# A helical minibinder against a peptide ABC transporter substrate-binding protein

The starting design was an 88-residue minibinder that laid its second and third helices against a bacterial peptide ABC transporter substrate-binding protein, or possibly a single domain of it. Every structure and outcome described here was computed, and none was measured.

Target: MRTIPEKDWKQMRSLKARVLDDACARIVTSVESIVQKREGRNHEAYLELWDLLHKEDDKIAAMFDDLKRSTAFFKLAAWQIHGLVSDSDLALFTEETQGAVKAINKYARER

Starting design: VSRRRRRFFSALNREEYNKELEIAKKLLKKLRKKAEENGGDDEIREILEIIQEAFDDYQESDGDDDATDEAVLMEMLRILIRLARELA

Predicted structure:
């Protein structure tokens, strides 16, 4: 059980579209905040939008590009730690996958 | 997306990436050996096997545009370093 079970891989891929949309919704909410405050400072707001999208695109690429079975546990762990996959979402996976994700997140964090 | 990932992902140049990958492989080999000698911690053995599978897939993608994510490599290395301290 060293690789993600095939049924969990299918579950993860079925969640990808919603998880990506949720991540993008957070970004769009930040865009709305910047646009709302543009009056009298349009040049500054334009630069803030550019910086925001540039930084957030890096995070999107890291979490969602090149999704593979071999790194699936690491990607799922990243989705969880960023708050994009809830405990309820994680419960849809086998105990093996839940344990792998928890172990990765336990040892990835420094204490 | 691939061009953007390459542009923003590369905290390391290619030479540095290959060096970090080799360090991680050597450390993984040592830690797997230590974990077998200790015989006891299923969680540590499981995470080492997960990391090994990711490296095996990277080797099989040789000559292909698919490669191990640099972010995943750095996370694996961080985990391996922590495990080295716990198994010492």
């Amino acid at each position: 059980m060293r690789t993600i079970p095939e049924k969990d891989w299918k579950q993860m891929r079925s969640l990808k579209a919603r998880v990506l949309d949720d991540a993008c919704a957070r970004i769009v909410t930040s865009v709305e905040s910047i646009v709302q405050k543009r009056e009298g400072r349009n040049h500054e707001a334009y630069l803030e939008l550019w910086d925001l999208l540039h930084k957030e695109d890096d995070k999107i690429a890291a979490m969602f590009d090149d999704l593979k079975r071999s790194t699936a546990f690491f990607k799922l762990a990243a989705w969880q730690i960023h708050g994009l996959v809830s405990d309820s979402d994680l419960a849809l996976f086998t105990e093996e996958t839940q344990g792998a994700v928890k172990a990765i997140n336990k040892y990835a964090r420094e204490r | 997306v691939s061009r953007r990932r390459r542009r923003f992902f590369s905290a390391l140049n290619r030479e540095e990436y290959n060096k970090e990958l080799e360090i991680a492989k050597k450390l993984l080999k040592k830690l797997r050996k230590k974990a077998e000698e200790n015989g006891g911690d299923d969680e540590i053995r499981e995470i080492l096997e997960i990391i090994q599978e990711a490296f095996d897939d990277y080797q099989e993608s040789d000559g292909d545009d698919d490669a191990t994510d640099e972010a995943v490599l750095m996370e694996m290395l961080r985990i391996l370093i922590r495990l080295a301290r716990e198994l010492a």

The binder's I47, I50, V72, M76, I79 and L83 covered a largely nonpolar target surface that included F73, F74, I104 and Y107. Around this patch, the binder's R5, E43, E49 and D69 formed salt bridges with the target's D66, K106, R2 and K75, respectively. Each round made substitutions in the current lead, the best design up to that point.

## The nonpolar patch and its borders

Round 1 tried E43A, which came out behind the starting design in the prediction. The glutamate, on helix 2, had rested against the target's A103 and Y107 and paired with K106. With alanine, no reliable binding arrangement emerged. The long acidic side chain may have helped to locate the helix, and it was retained.

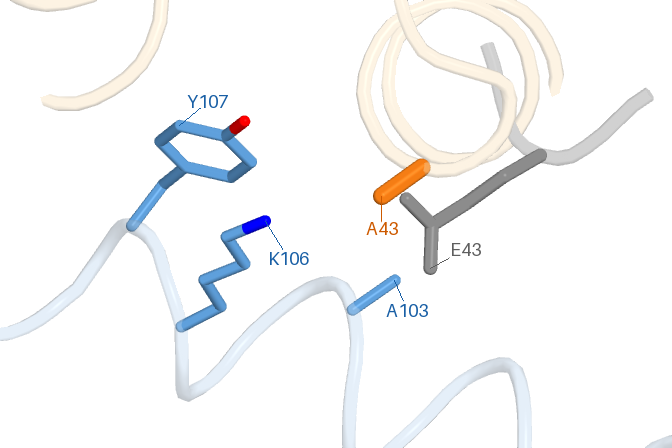
E43A is shown near target A103, K106 and Y107, with the old side chain gray, the new one orange and target residues blue. In every panel, a dashed line is a polar contact in that particular model; only those that persist from model to model count as bonds in the text.

Round 2 combined I51V and E75M for a predicted gain. On helix 2, V51 settled against target F74, which isoleucine had only grazed. On helix 3, E75 had lain against target A108, whereas methionine also went to F74. Nonpolar cover for that ring plausibly helped, though neither substitution could be credited alone. The pair became part of the current lead.

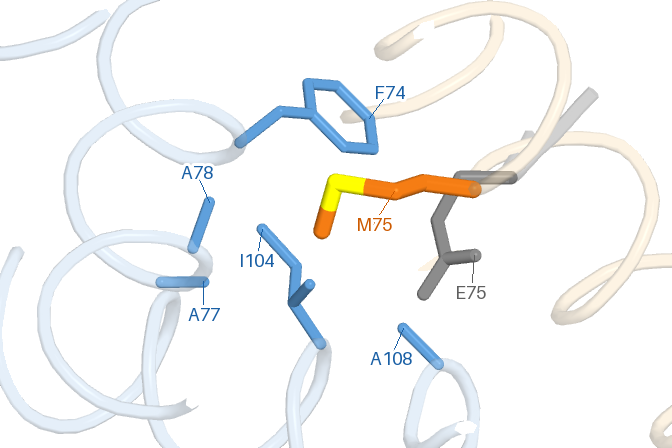
E75M is shown with target F74, A77, A78, I104 and A108.

In round 3, E53T on helix 2 came out ahead in the prediction and was adopted. Glutamate had leaned on the target's R2 and T3. Threonine nestled against M1 and R2 and hydrogen-bonded to the R2 backbone, while binder E49 gained a bond to the M1 backbone. A short hydroxyl side chain seemed to suit the exposed main chain of the target's N-terminus.

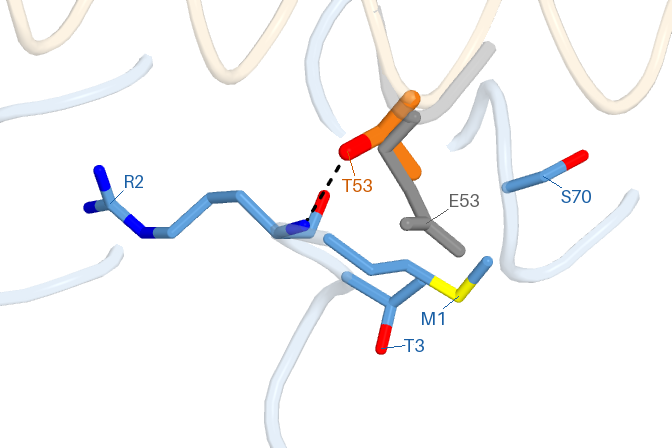
E53T is shown with target M1, R2, T3 and S70.

R82Q, on helix 3, made no appreciable predicted difference in round 4 and was set aside. Glutamine kept arginine's contact with target Y107. It gave up a hydrogen bond to the target's R109 backbone but also removed a positive charge near R111, and these effects may have cancelled.

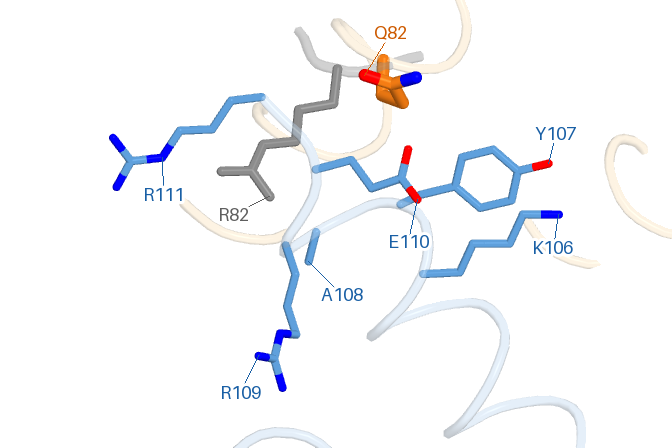
R82Q is shown beside the target segment from K106 to R111.

Round 5 introduced V72N, a predicted loss. Valine on helix 3 had fitted against the target's T71, F74 and K75, while asparagine offered only a hydrogen bond to K75. That bond apparently could not replace the nonpolar packing, so valine stayed.

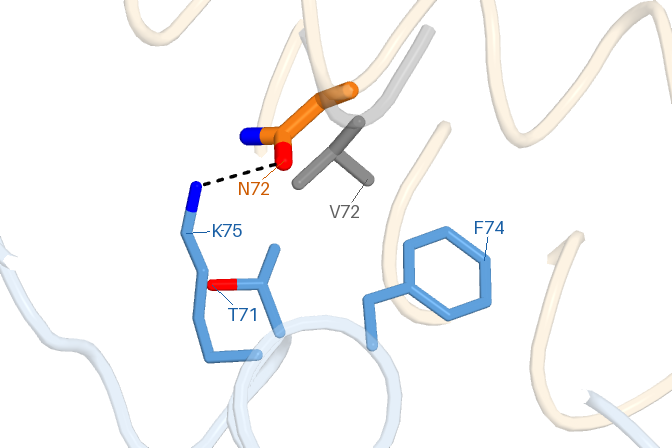
V72N is shown with target T71, F74 and K75.

## The face of helix 2

Round 6 paired I47M with V51R, and the result came out far behind in the prediction. I47 had sat against target A103 and I104, and V51 against F74, but the variant could not be placed on the target with confidence. Arginine may have brought too much bulk and charge to the nonpolar patch, or methionine may have fitted poorly. The round could not separate these possibilities, and both substitutions were discarded.

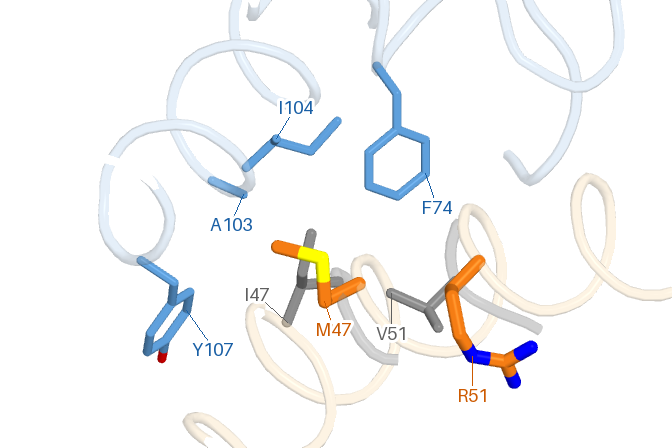
I47M and V51R are shown with target F74, A103, I104 and Y107.

D57S and Y58L, made together in round 7, were expected to help and entered the current lead. Serine preserved aspartate's hydrogen bond to target S70 but gave up a salt bridge with target K68. Position 58 had no lasting target contact before or after. Binder I47 gained contact with target Y107, while M76 drew away from F74. These mixed changes did not clearly explain the gain.

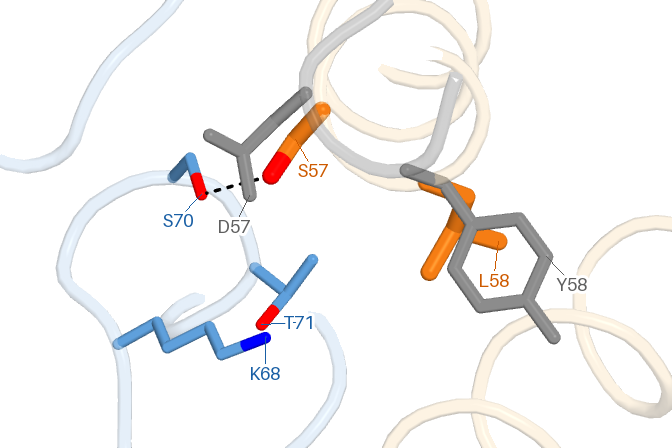
D57S and Y58L are shown with target K68, S70 and T71.

Round 8 made the substitution I50R, which was expected to hurt and was dropped. Isoleucine had touched the target's R2, F74, A100 and I104. Arginine kept F74 and A100 and reached M1, but lost R2 and I104, and the salt bridge from binder E46 to target R2 disappeared. A positive charge was probably ill suited to a nonpolar site bordered by a target arginine.

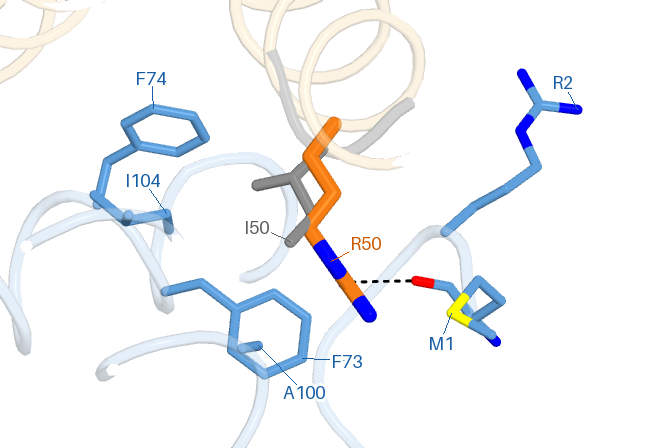
I50R is shown with target M1, R2, F73, F74, A100 and I104.

## The binder's N-terminal end and the main contact helices

In round 9, R6M on helix 1 left the prediction essentially unchanged and was not kept. Arginine had only brushed target D57, and methionine was similarly loose beside H54 and D57. Neither appeared to contribute much.

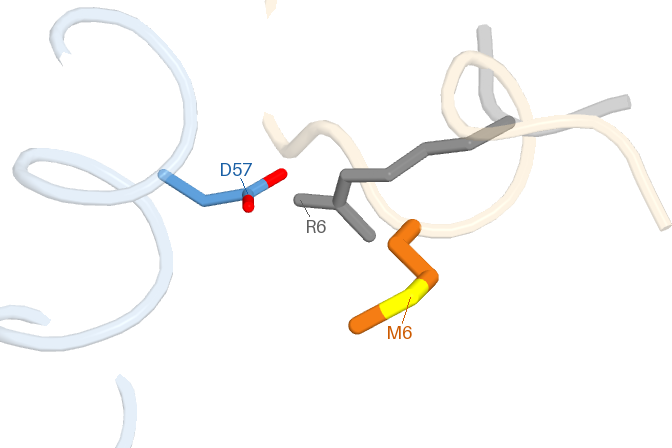
R6M is shown near target D57, with the old binder laid onto the new pose.

Round 10 brought V51I and R78I, which came out level with the current lead and were left behind. Either residue at 51 made only glancing contact with target F74. On helix 3, R78 had hydrogen-bonded to the target's A108 backbone and formed a salt bridge with E110, whereas isoleucine merely skimmed Y107 and A108. Binder R82 picked up contact with E110, perhaps offsetting the loss.

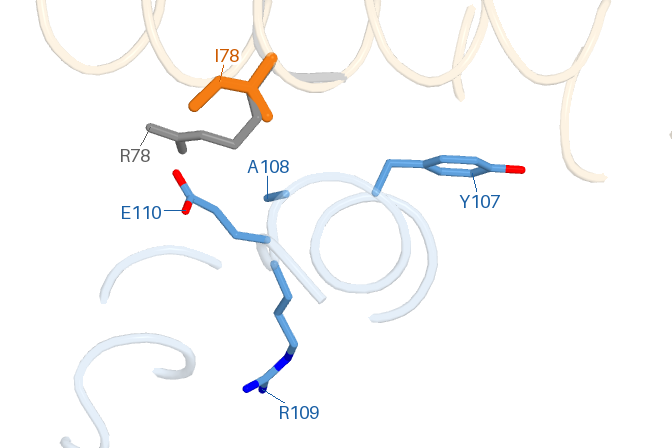
R78I is shown with target Y107, A108, R109 and E110.

V1L, in round 11, was neither a predicted gain nor a loss, so valine remained. Contact with target I60 gave way to a faint touch on target D57. The I60 contact had also vanished in the previous two rounds at no evident cost, suggesting that the binder's tip was loosely held.

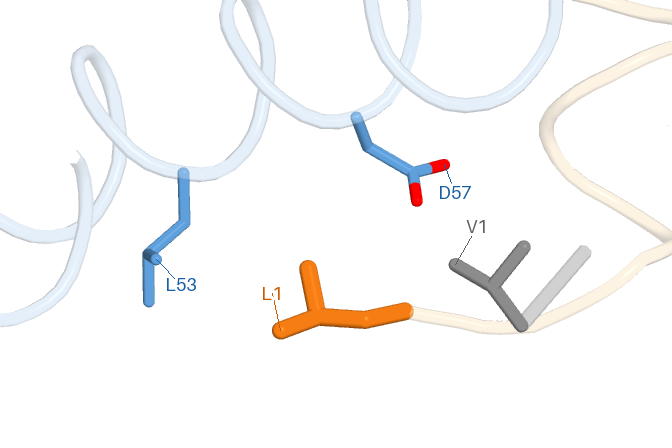
V1L is shown near target L53 and D57, with the old binder laid onto the new pose.

Round 12 combined F8D and E86A with no clear predicted effect, and neither was carried forward. Position 8, on helix 1, had no persistent target contact as either residue. E86, late in helix 3, had just reached target Y107, and alanine fell short. There was probably little to lose at either site.

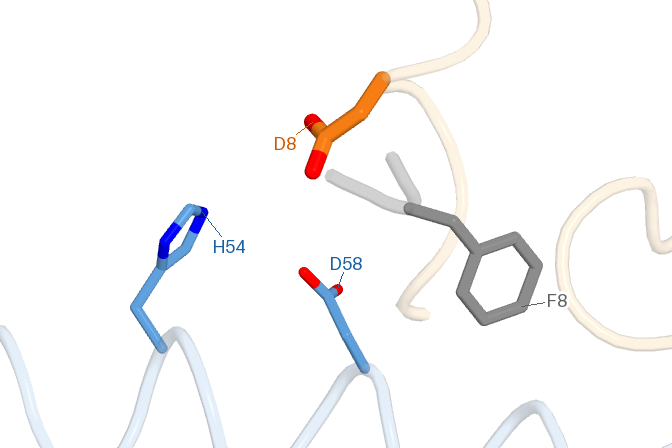
F8D is shown near target H54 and D58, with the old binder laid onto the new pose.

In round 13, V1Y with I47V roughly matched the current lead in the prediction and did not replace it. Tyrosine lost the contact with target I60 and found no stable alternative. V47 kept target A103 and Y107 but no longer reached I104, while binder E43 gained a hydrogen bond to Y107. A smaller branched side chain thus seemed tolerable at 47.

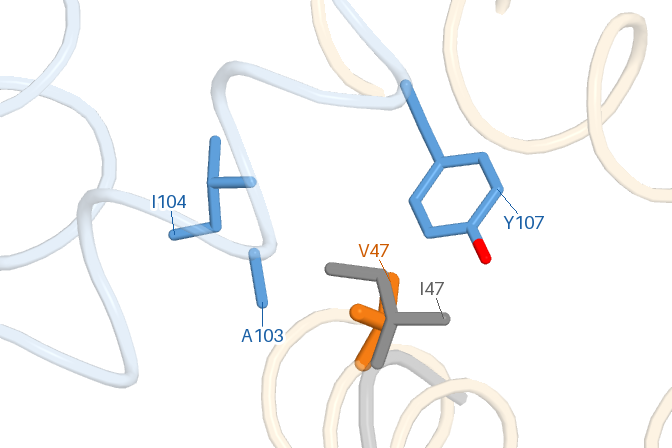
I47V is shown with target A103, I104 and Y107.

Round 14 tested I50Y and R82E, again without a distinct predicted change, and the current lead stood. Tyrosine kept the target's R2 and A100 and exchanged F74 and I104 for F73. E82 still lay against target Y107 but lacked the bond to the R109 backbone. Set beside I50R, this suggested that position 50 accepted bulk more readily than positive charge, although the second substitution blurred the comparison.

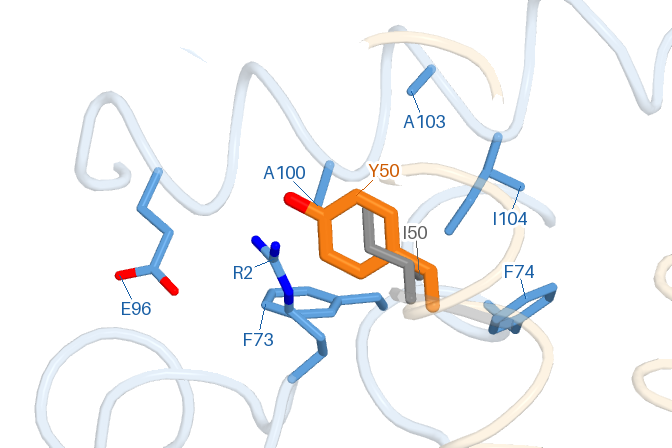
I50Y is shown with target R2, F73, F74, E96, A100, A103 and I104.

## Along helix 3

R78H was predicted to be about neutral in round 15 and was not adopted. Histidine preserved both the packing on target A108 and the hydrogen bond to its backbone, but lost the salt bridge with E110. Like the isoleucine variant, it implied that this ion pair was dispensable.

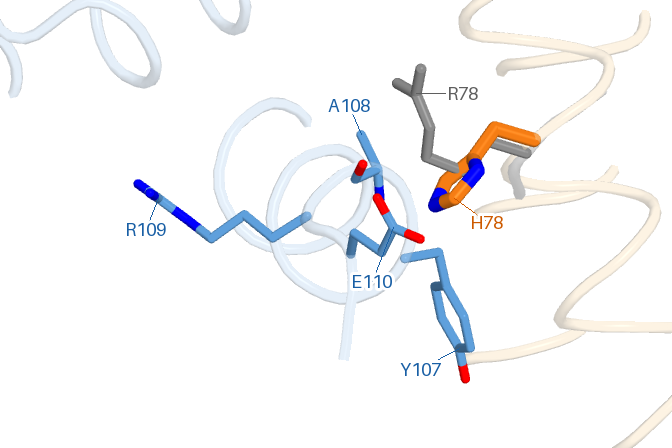
R78H is shown with target Y107, A108, R109 and E110.

Round 16 made T68S, which came out ahead in the prediction and joined the current lead. Threonine had hydrogen-bonded to the backbone of target D65 and rested on K75. Serine kept that bond, packed against target D65, and hydrogen-bonded to K75 through both its side chain and its backbone. Binder V72 gained contact with K75 too. Removing a methyl group probably let this part of the helix seat more closely.

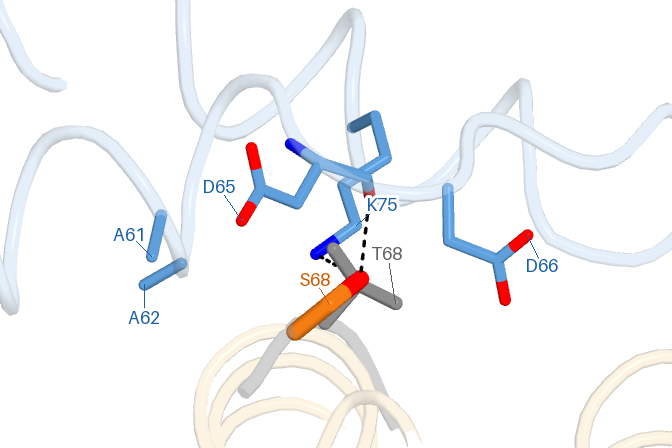
T68S is shown with target A61, A62, D65, D66 and K75.

In round 17, M76I brought no real predicted change, and methionine was kept. Isoleucine pressed against target F74, which methionine had scarcely reached, but binder V72 lost its contact with target K75. One contact may simply have been traded for another.

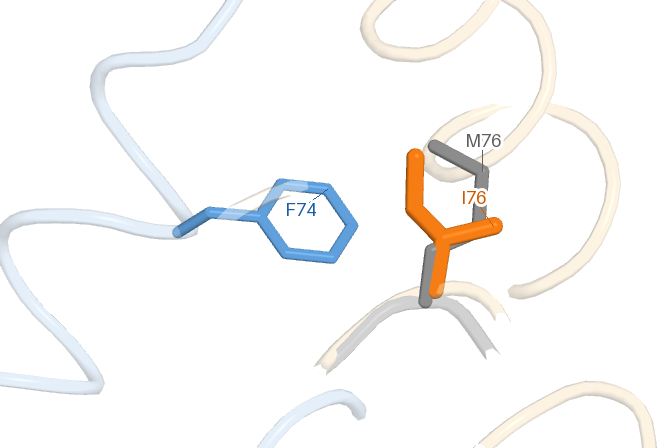
M76I is shown beside target F74.

Round 18 joined R3H and E86R, which came out even in the prediction and were not taken up. On helix 1, histidine lost arginine's salt bridge with target D65. R86 turned glutamate's marginal contact with target Y107 into a hydrogen bond, but placed a positive charge near K106. The gains and losses may have balanced.

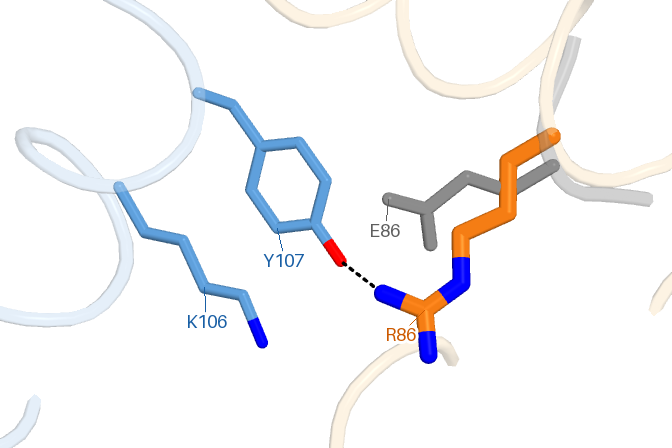
E86R is shown with target K106 and Y107.

## The assembled interface

The best design was the one from round 16, carrying I51V, E53T, D57S, Y58L, T68S and E75M. It came out far ahead of the start in the prediction, with a confidently modelled interface.

Final design: VSRRRRRFFSALNREEYNKELEIAKKLLKKLRKKAEENGGDDEIREILEIVQTAFDSLQESDGDDDASDEAVLMMMLRILIRLARELA

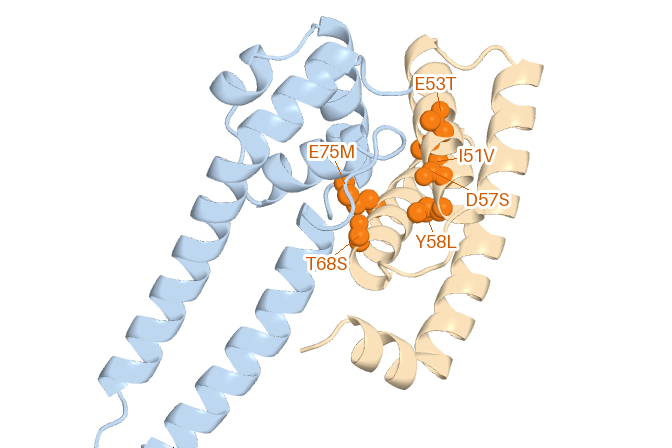
The whole final complex is shown with the target pale blue, the binder pale orange and the side chains that differ from the start as orange spheres.

The predictions favored nonpolar cover for the target's F74, I104 and Y107, supplied by the binder's I47, I50, V72, M75, I79 and L83. Around that core they favored small hydroxyl side chains: binder T53 at the target's R2 backbone, and binder S68 between target D65 and K75. Binder S57 beside target S70 fitted this pattern, though it was introduced only as part of a pair. Glutamate at binder position 43, facing target K106, was preferred to alanine, while positions 1, 3, 6, 8, 78, 82 and 86 appeared tolerant of the changes tried.

The predictions argued against shortening binder E43 to alanine, putting arginine at 50, trading the packing of V72 for a polar amide, and combining methionine at 47 with arginine at 51. Overall, they favored a nonpolar centre free of added charge, bordered by short side chains able to hydrogen-bond at close range.